The target was a bacterial DUF2958 domain-containing protein.

Target sequence: MQDKLKFLEAFISKTQLIAIKNFLGTEEKDFYIAKINEVFETIKNMPKTYDTDGEGDSAIVYLHYFINDSDFYITEKDIEDEQLQAFGLVSLSGDEPELGYVPISELIDMNVELDLYWSHKTLKKVIEEF

Starting nanobody, numbered sequentially along the chain: QVQLQESGGGLVQAGGSLRLSCAASGRTFSILVIGWFRQAPGKEREFVATVAWLTGSTVYADFVKGRFTLSRDNAKNMVYLQMNSLKPEDTAVYYCGAINPARRIRNPSSFDYWGQGTQVTVSS

The predicted pose of the binder on its target:
């Protein structure tokens, strides 16, 4: 568990991790342990930068981050490690979503929340729901 | 699996204050965002304020302009809307809603769970 939480410090904001750790001492412990394991496996197994080239809107969104009314939908992670860049769809303050690269470290610095209930779906489906 | 119950509505003179409460029960750990919406007669339900369940981050509608304050009590599974400097145009039924997943938090169609509503009436 501690090794997974340490790994997730790069992918979950400090505020959210503190809240999750507090729930590990409550009756909701087993639920949050399962969510931590699920997110850990998702991040470990999701496509690397360039693995989704040519998939277009068929690429799967594995991570959804949000803060206020801004949303970040992530399809691949940067495996080369230096910048933790991700690729996906970005909607700032409810504006029209745009594809682009977004450093996960910048999202974490913004104190985004990782959506623990995200169901994996295609970019096409996400765009259609806007 | 999540039940929401509003309370604290009533009649108040313009310039007055009310504190609305939303009690959450059931599988409350499945809530990502809880918020307040309001609906005046003949109008659609409109966004007032939301709070992220885990982080406490809040969003307010522009018309609030600092008059309302949203807060959360984790130990009691309660969310509070402190409404100050009330105006006649704040008259509406106020609804507490909860959502999972947390997207389009300003849109009432995104919310899966609703309370029955509490009437707020502001007289001039």
């Amino acid at each position: 568990m501690q090794d997974k939480l340490k790994f997730l410090e790069a992918f979950i904001s400090k505020t959210q991790l503190i809240a999750i750790k507090n729930f590990l001492g409550t009756e909701e412990k087993d639920f949050y342990i399962a969510k931590i394991n699920e997110v850990f496996e998702t991040i470990k197994n999701m496509p690397k930068t360039y693995d989704t080239d040519g998939e277009g809107d068929s690429a799967i969104v594995y991570l959804h981050y949000f803060i206020n009314d801004s949303d970040f939908y992530i399809t691949e992670k940067d495996i080369e490690d230096e910048q933790l860049q991700a690729f996906g769809l970005v909607s700032l303050s409810g504006d029209e979503p745009e594809l682009g690269y977004v450093p996960i470290s910048e999202l974490i610095d913004m104190n985004v929340e990782l959506d623990l209930y995200w169901s994996h779906k295609t970019l096409k489906k996400v765009i259609e729901e806007f | 699996q999540v039940q929401l119950q509003e309370s604290g509505g009533g009649l108040v003179q313009a310039g007055g204050s009310l504190r609305l409460s939303c009690a959450a029960s059931g599988r409350t750990f499945s809530i990502l965002v809880i918020g307040w919406f309001r609906q005046a007669p003949g109008k659609e339900r409109e966004f007032v304020a939301t709070v992220a369940w885990l982080t406490g981050s809040t969003v307010y509608a522009d018309f609030v302009k600092g008059r309302f304050t949203l807060s959360r009590d984790n130990a009691k599974n309660m969310v509070y809307l402190q409404m100050n400097s009330l105006k006649p145009e704040d008259t509406a039924v106020y609804y507490c809603g909860a959502i999972n997943p947390a997207r389009r938090i300003r849109n009432p169609s995104s919310f899966d769970y609703w309370g029955q509503g509490t009437q707020v009436t502001v007289s001039s």

All structures and mutation effects were inferred from computational predictions rather than measured.

Design 1 carried T28S and L32W in the nanobody's CDR1, and predicted affinity decreased relative to the starting sequence. T28 had grazed the target's E28, and L32 had rested against its Y117. The mutant could not be placed reliably, perhaps because tryptophan was too bulky there.

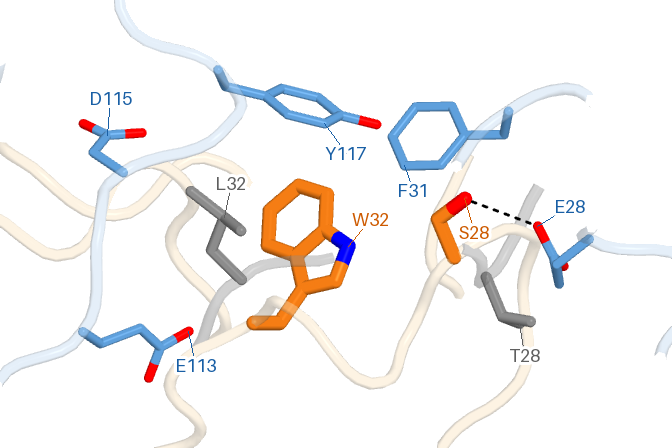
L32W and T28S near target E28 and Y117, with old side chains gray, new ones orange and target residues blue. Only one of the repeated predictions is pictured each time, with dashes for its possible hydrogen bonds; the text goes by what most predictions agree on, which may be fewer bonds.

Design 2, F29R with L54V, was expected to bind more weakly than the start. F29 had lain against target helix residues E28 and F31, and L54, in CDR2, against target F23. No dependable complex emerged, but both mutations plausibly gave up hydrophobic contact.

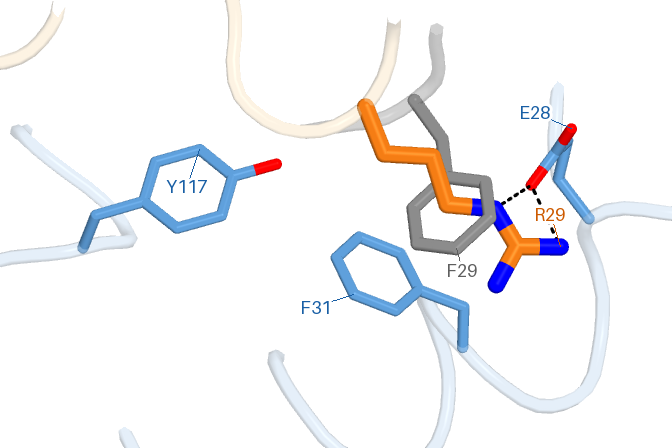
F29R beside target E28, F31 and Y117.

Design 3 combined F29E with R104Y and was expected to reduce affinity. In CDR3, R104 had hydrogen-bonded to the backbone of target E129 and touched F130. The new binding mode was uncertain, though glutamate at binder position 29 might have been repelled by target E28.

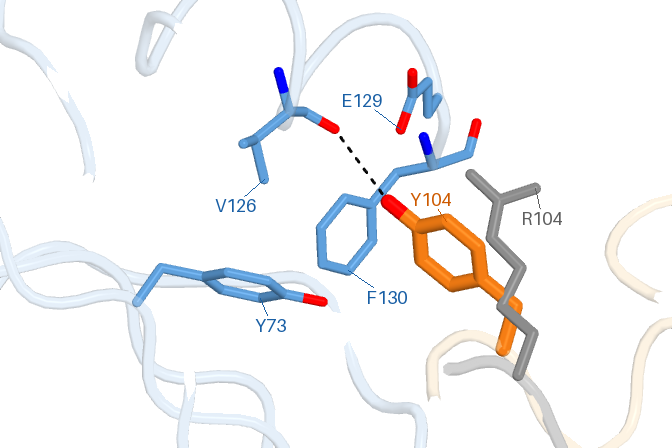
R104Y near target E129 and F130.

With F29M and R103W in design 4, predicted affinity decreased, leaving the starting sequence as the current lead. The pair removed the F29 ring and the charge behind R103's salt bridge to target E129. Without a trustworthy pose, neither loss could be singled out.

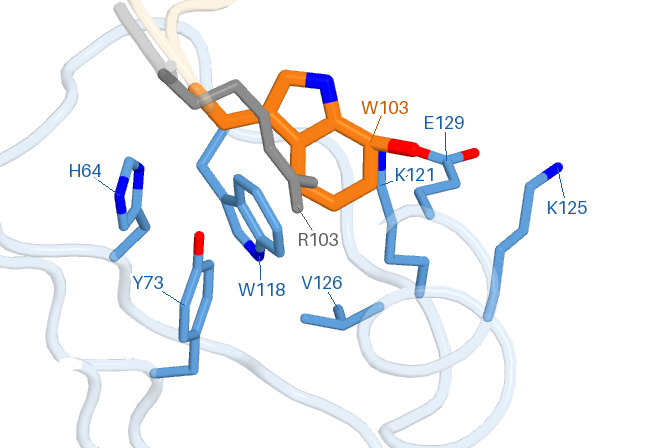
R103W among target W118, K125 and E129.

Design 5 introduced T28R and L54Y, and predicted affinity increased. R28 reached target E28 to form a salt bridge. Y54 kept leucine's contact with target F23, spread onto Q16, Y32, E113 and L116, and made a hydrogen bond to Y32 and a backbone one to E113. Either mutation could have supplied the gain, and both entered the current lead.

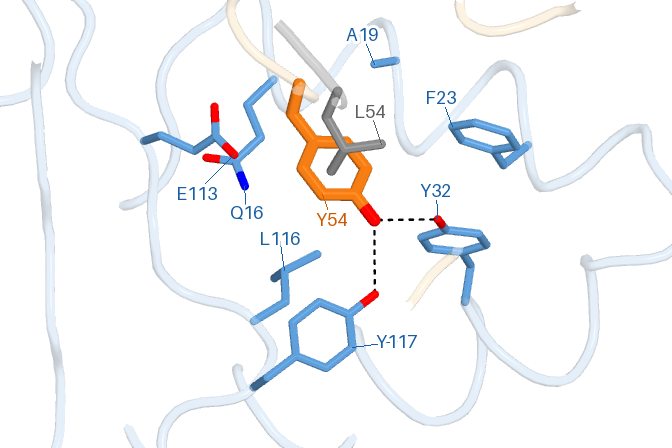
L54Y among target Q16, F23, Y32, E113 and L116.

Design 6 added S57N and A102R and was expected to be a much stronger binder. Where S57 had only brushed the surface, N57 lay against target I67 and hydrogen-bonded to the side chain and backbone of N111. R102 kept alanine's contact with target F66 and added H64, a hydrogen bond to the N68 backbone and a salt bridge to D71. Longer polar side chains apparently reached partners that the short ones could not. Both were carried forward.

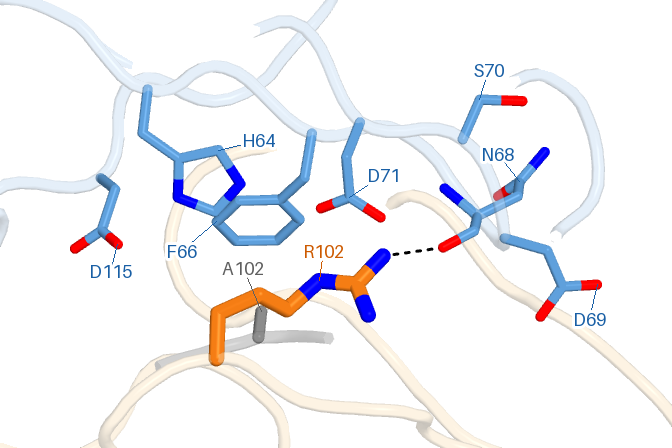
A102R with target H64, F66, N68 and D71.

In design 7, S30I and T55V were expected to reduce affinity greatly. I30 reached target F31, Y32, K35, L116 and Y117, where serine had only skimmed Y117. However, R28 lost its salt bridge, and F29 and L32 lost interactions with target Y117, suggesting a displaced CDR1. V55, lacking threonine's hydroxyl, no longer hydrogen-bonded to target E113.

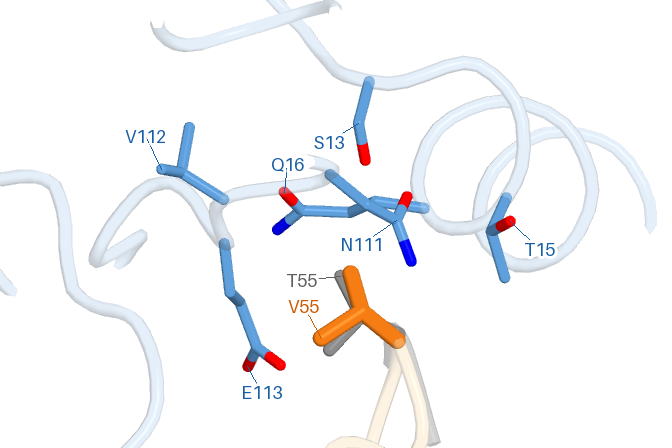
T55V near target Q16, N111 and E113.

Design 8 paired L32F with Y54L, and predicted affinity decreased sharply. L32 had fitted against target F66 and Y117, where a rigid ring may have lacked room, and removing Y54 took away its hydrogen bond to target Y32. The modelled complex was too uncertain to test either explanation.

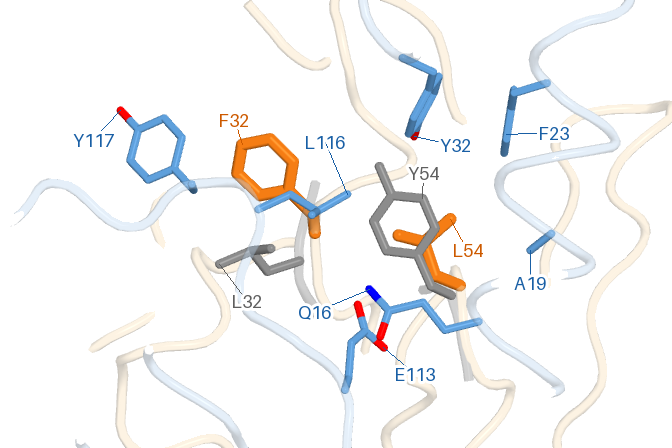
Y54L and L32F with target F23, Y32 and Y117.

Design 9, W53Y with Y54V, was expected to be a far weaker binder. W53 had lightly touched target F23 and E113, whereas Y53 found no consistent partner. Of Y54's broad patch, V54 retained only target Q16, probably because valine was too short to reach F23.

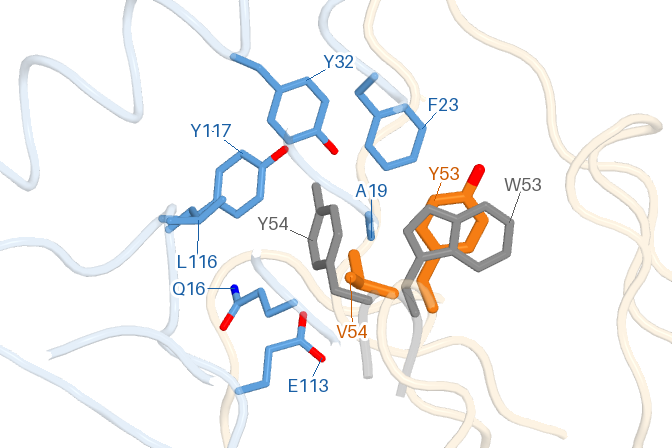
Y54V and W53Y near target Q16, F23 and E113.

For design 10, A52I and R102S brought a large decrease in predicted affinity. A52 had sat at the edge of target F66 and E113, where isoleucine might have been crowded, and serine could not replace R102's salt bridge to target D71. The new contacts remained unresolved.

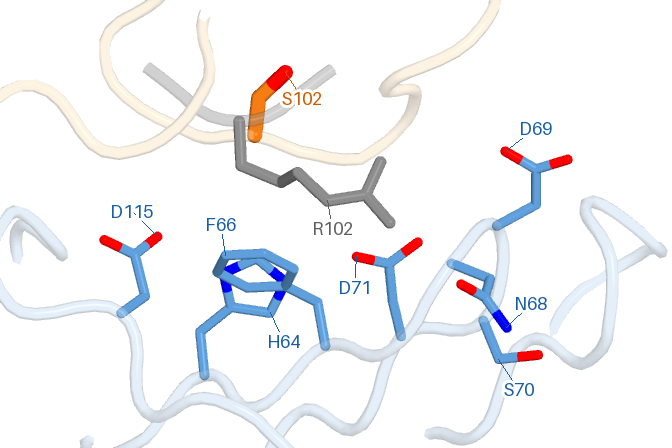
R102S beside target H64, F66 and D71.

Design 11 carried L32R and R106I, which were expected to reduce affinity substantially. One put a charge where leucine had met target F66 and Y117, and the other removed a CDR3 salt bridge to target D69. Both were plausible costs, although no reliable arrangement was obtained.

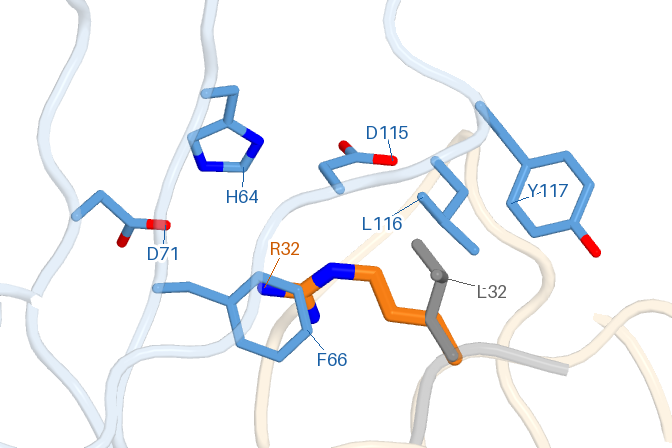
L32R laid onto the earlier design's pose, near target F66, D115 and Y117.

Design 12 combined Y54L with I99L and was expected to enhance affinity. The restored L54 gave up tyrosine's hydrogen bonds and nestled against target Q16, A19 and F23. Neither I99 nor L99, in CDR3, made lasting contact with the target, so any effect there was probably indirect. Elsewhere, F29 gained a backbone hydrogen bond to target E28, and R102 bonded to the backbone of target S70. Tyrosine was thus dispensable here, which cast suspicion on L32F in design 8. This became the current lead.

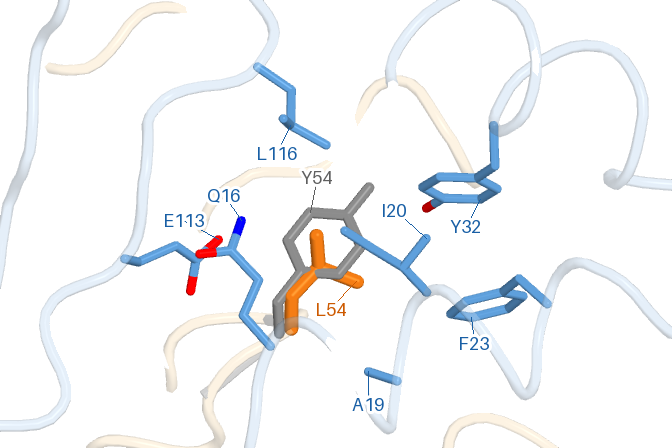
Y54L among target Q16, A19, F23 and Y32.

With N57F and R102Q in design 13, predicted affinity decreased steeply. Phenylalanine lacked the amide suited to bonding with target N111, and glutamine lacked the charge to pair with target D71. These losses were inferred from chemistry, as the binder's placement was uncertain.

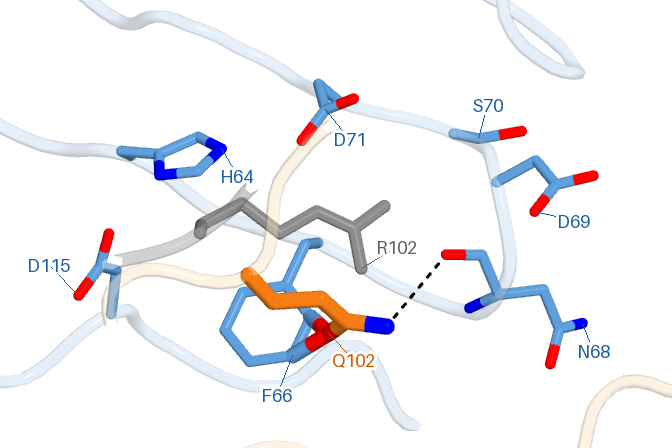
R102Q with target F66, N68, S70 and D71.

Design 14, N100V with R104Y, was expected to bind much more weakly. N100 had leaned on target Y117, and in the current lead R104 hydrogen-bonded to the backbone of target G94. Neither replacement held a persistent contact, suggesting that CDR3 had lost part of its grip.

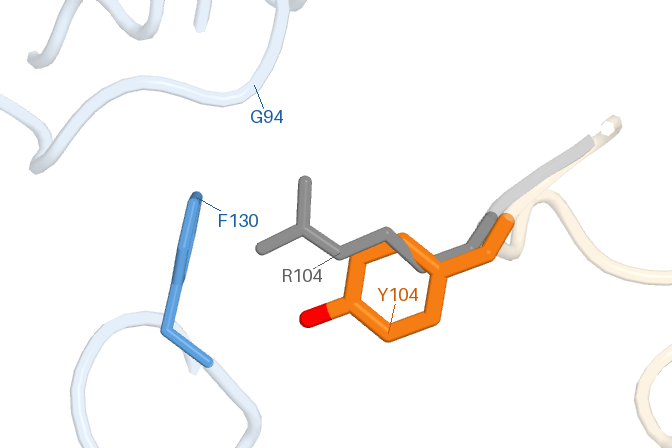
R104Y near target G94 and F130.

Design 15 introduced F29K and N57Y, and predicted affinity decreased greatly. A flexible, charged lysine replaced the ring next to target F31, while a bulky tyrosine replaced the amide next to target N111. No convincing pose showed how either was accommodated.

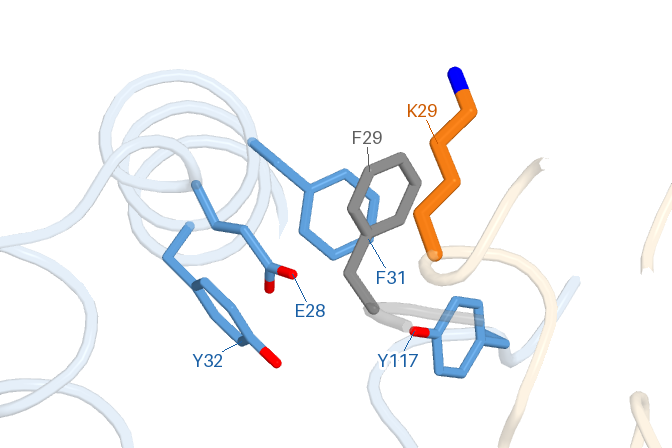
F29K beside target E28, F31 and Y117.

In design 16, T55L and N57Y were expected to reduce affinity severely. L55 touched target T15, Q16 and E113 but lost threonine's hydrogen bonds to E113. Y57 still met target I67 and the N111 backbone, but no longer bonded to the N111 side chain. Added bulk seemed a poor substitute for these polar interactions.

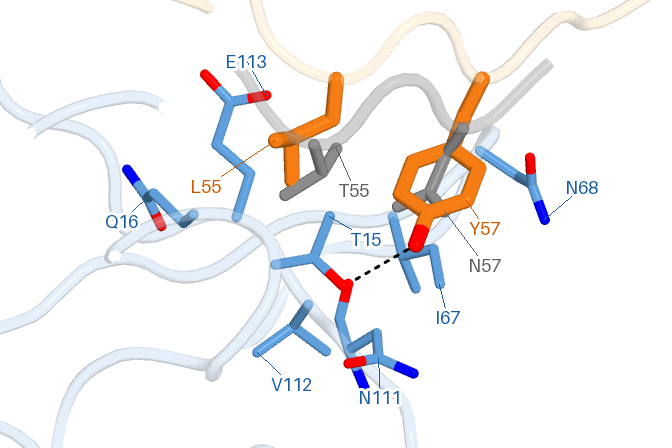
T55L and N57Y with target Q16, I67, N111 and E113.

Design 17 paired F29R with V33L and was expected to be a much weaker binder. V33 had only grazed target F66, whereas F29 had been seated against target E28 and F31. The complex was poorly defined, but losing that ring fitted the pattern of the other F29 mutants.

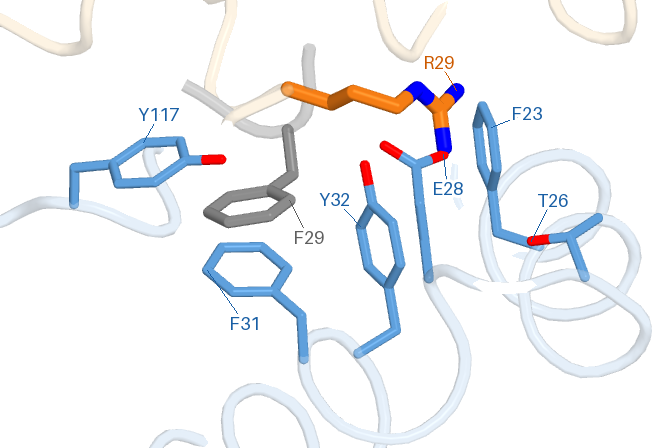
F29R laid onto the earlier design's pose, near target E28, F31 and Y117.

With A52K and R104V in design 18, predicted affinity decreased by a wide margin. Lysine may have been too long for alanine's place near target F66, despite the nearby acidic E113, and valine could not reproduce R104's bond to target G94. No clear pose distinguished these possibilities.

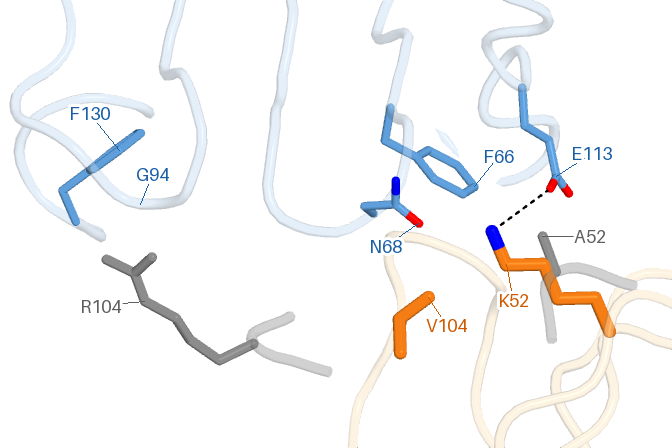
A52K and R104V with target F66, G94 and E113.

Design 12 was the best overall and was expected to bind far more strongly than the start. It carried T28R, S57N, I99L and A102R, with position 54 back at leucine.

Final sequence: QVQLQESGGGLVQAGGSLRLSCAASGRRFSILVIGWFRQAPGKEREFVATVAWLTGNTVYADFVKGRFTLSRDNAKNMVYLQMNSLKPEDTAVYYCGALNPRRRIRNPSSFDYWGQGTQVTVSS

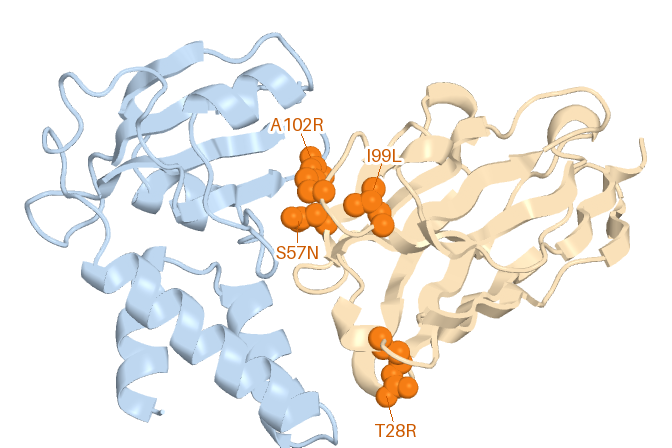
The final complex, with the target pale blue, the binder pale orange and side chains that differ from the start as orange spheres.

The predictions favored hydrophobic contact with the target's aromatic residues: the binder's F29 against F31, its L32 against F66 and Y117, and leucine or tyrosine at its position 54 against F23. In CDR2, they favored compact polar side chains, with T55 bonding to target E113 and N57 to target N111. Arginines suited the acidic sites, with R28 at target E27 or E28, R102 at target D71 and R106 at target D69, supported by N100 at target Y117 and R104 at target G94.

The predictions disfavored designs that replaced F29, enlarged binder positions 30, 32 or 52, shortened 54 to valine, or removed those polar and charged interactions. Because mutations always came in pairs, each preference for a single position remained an inference.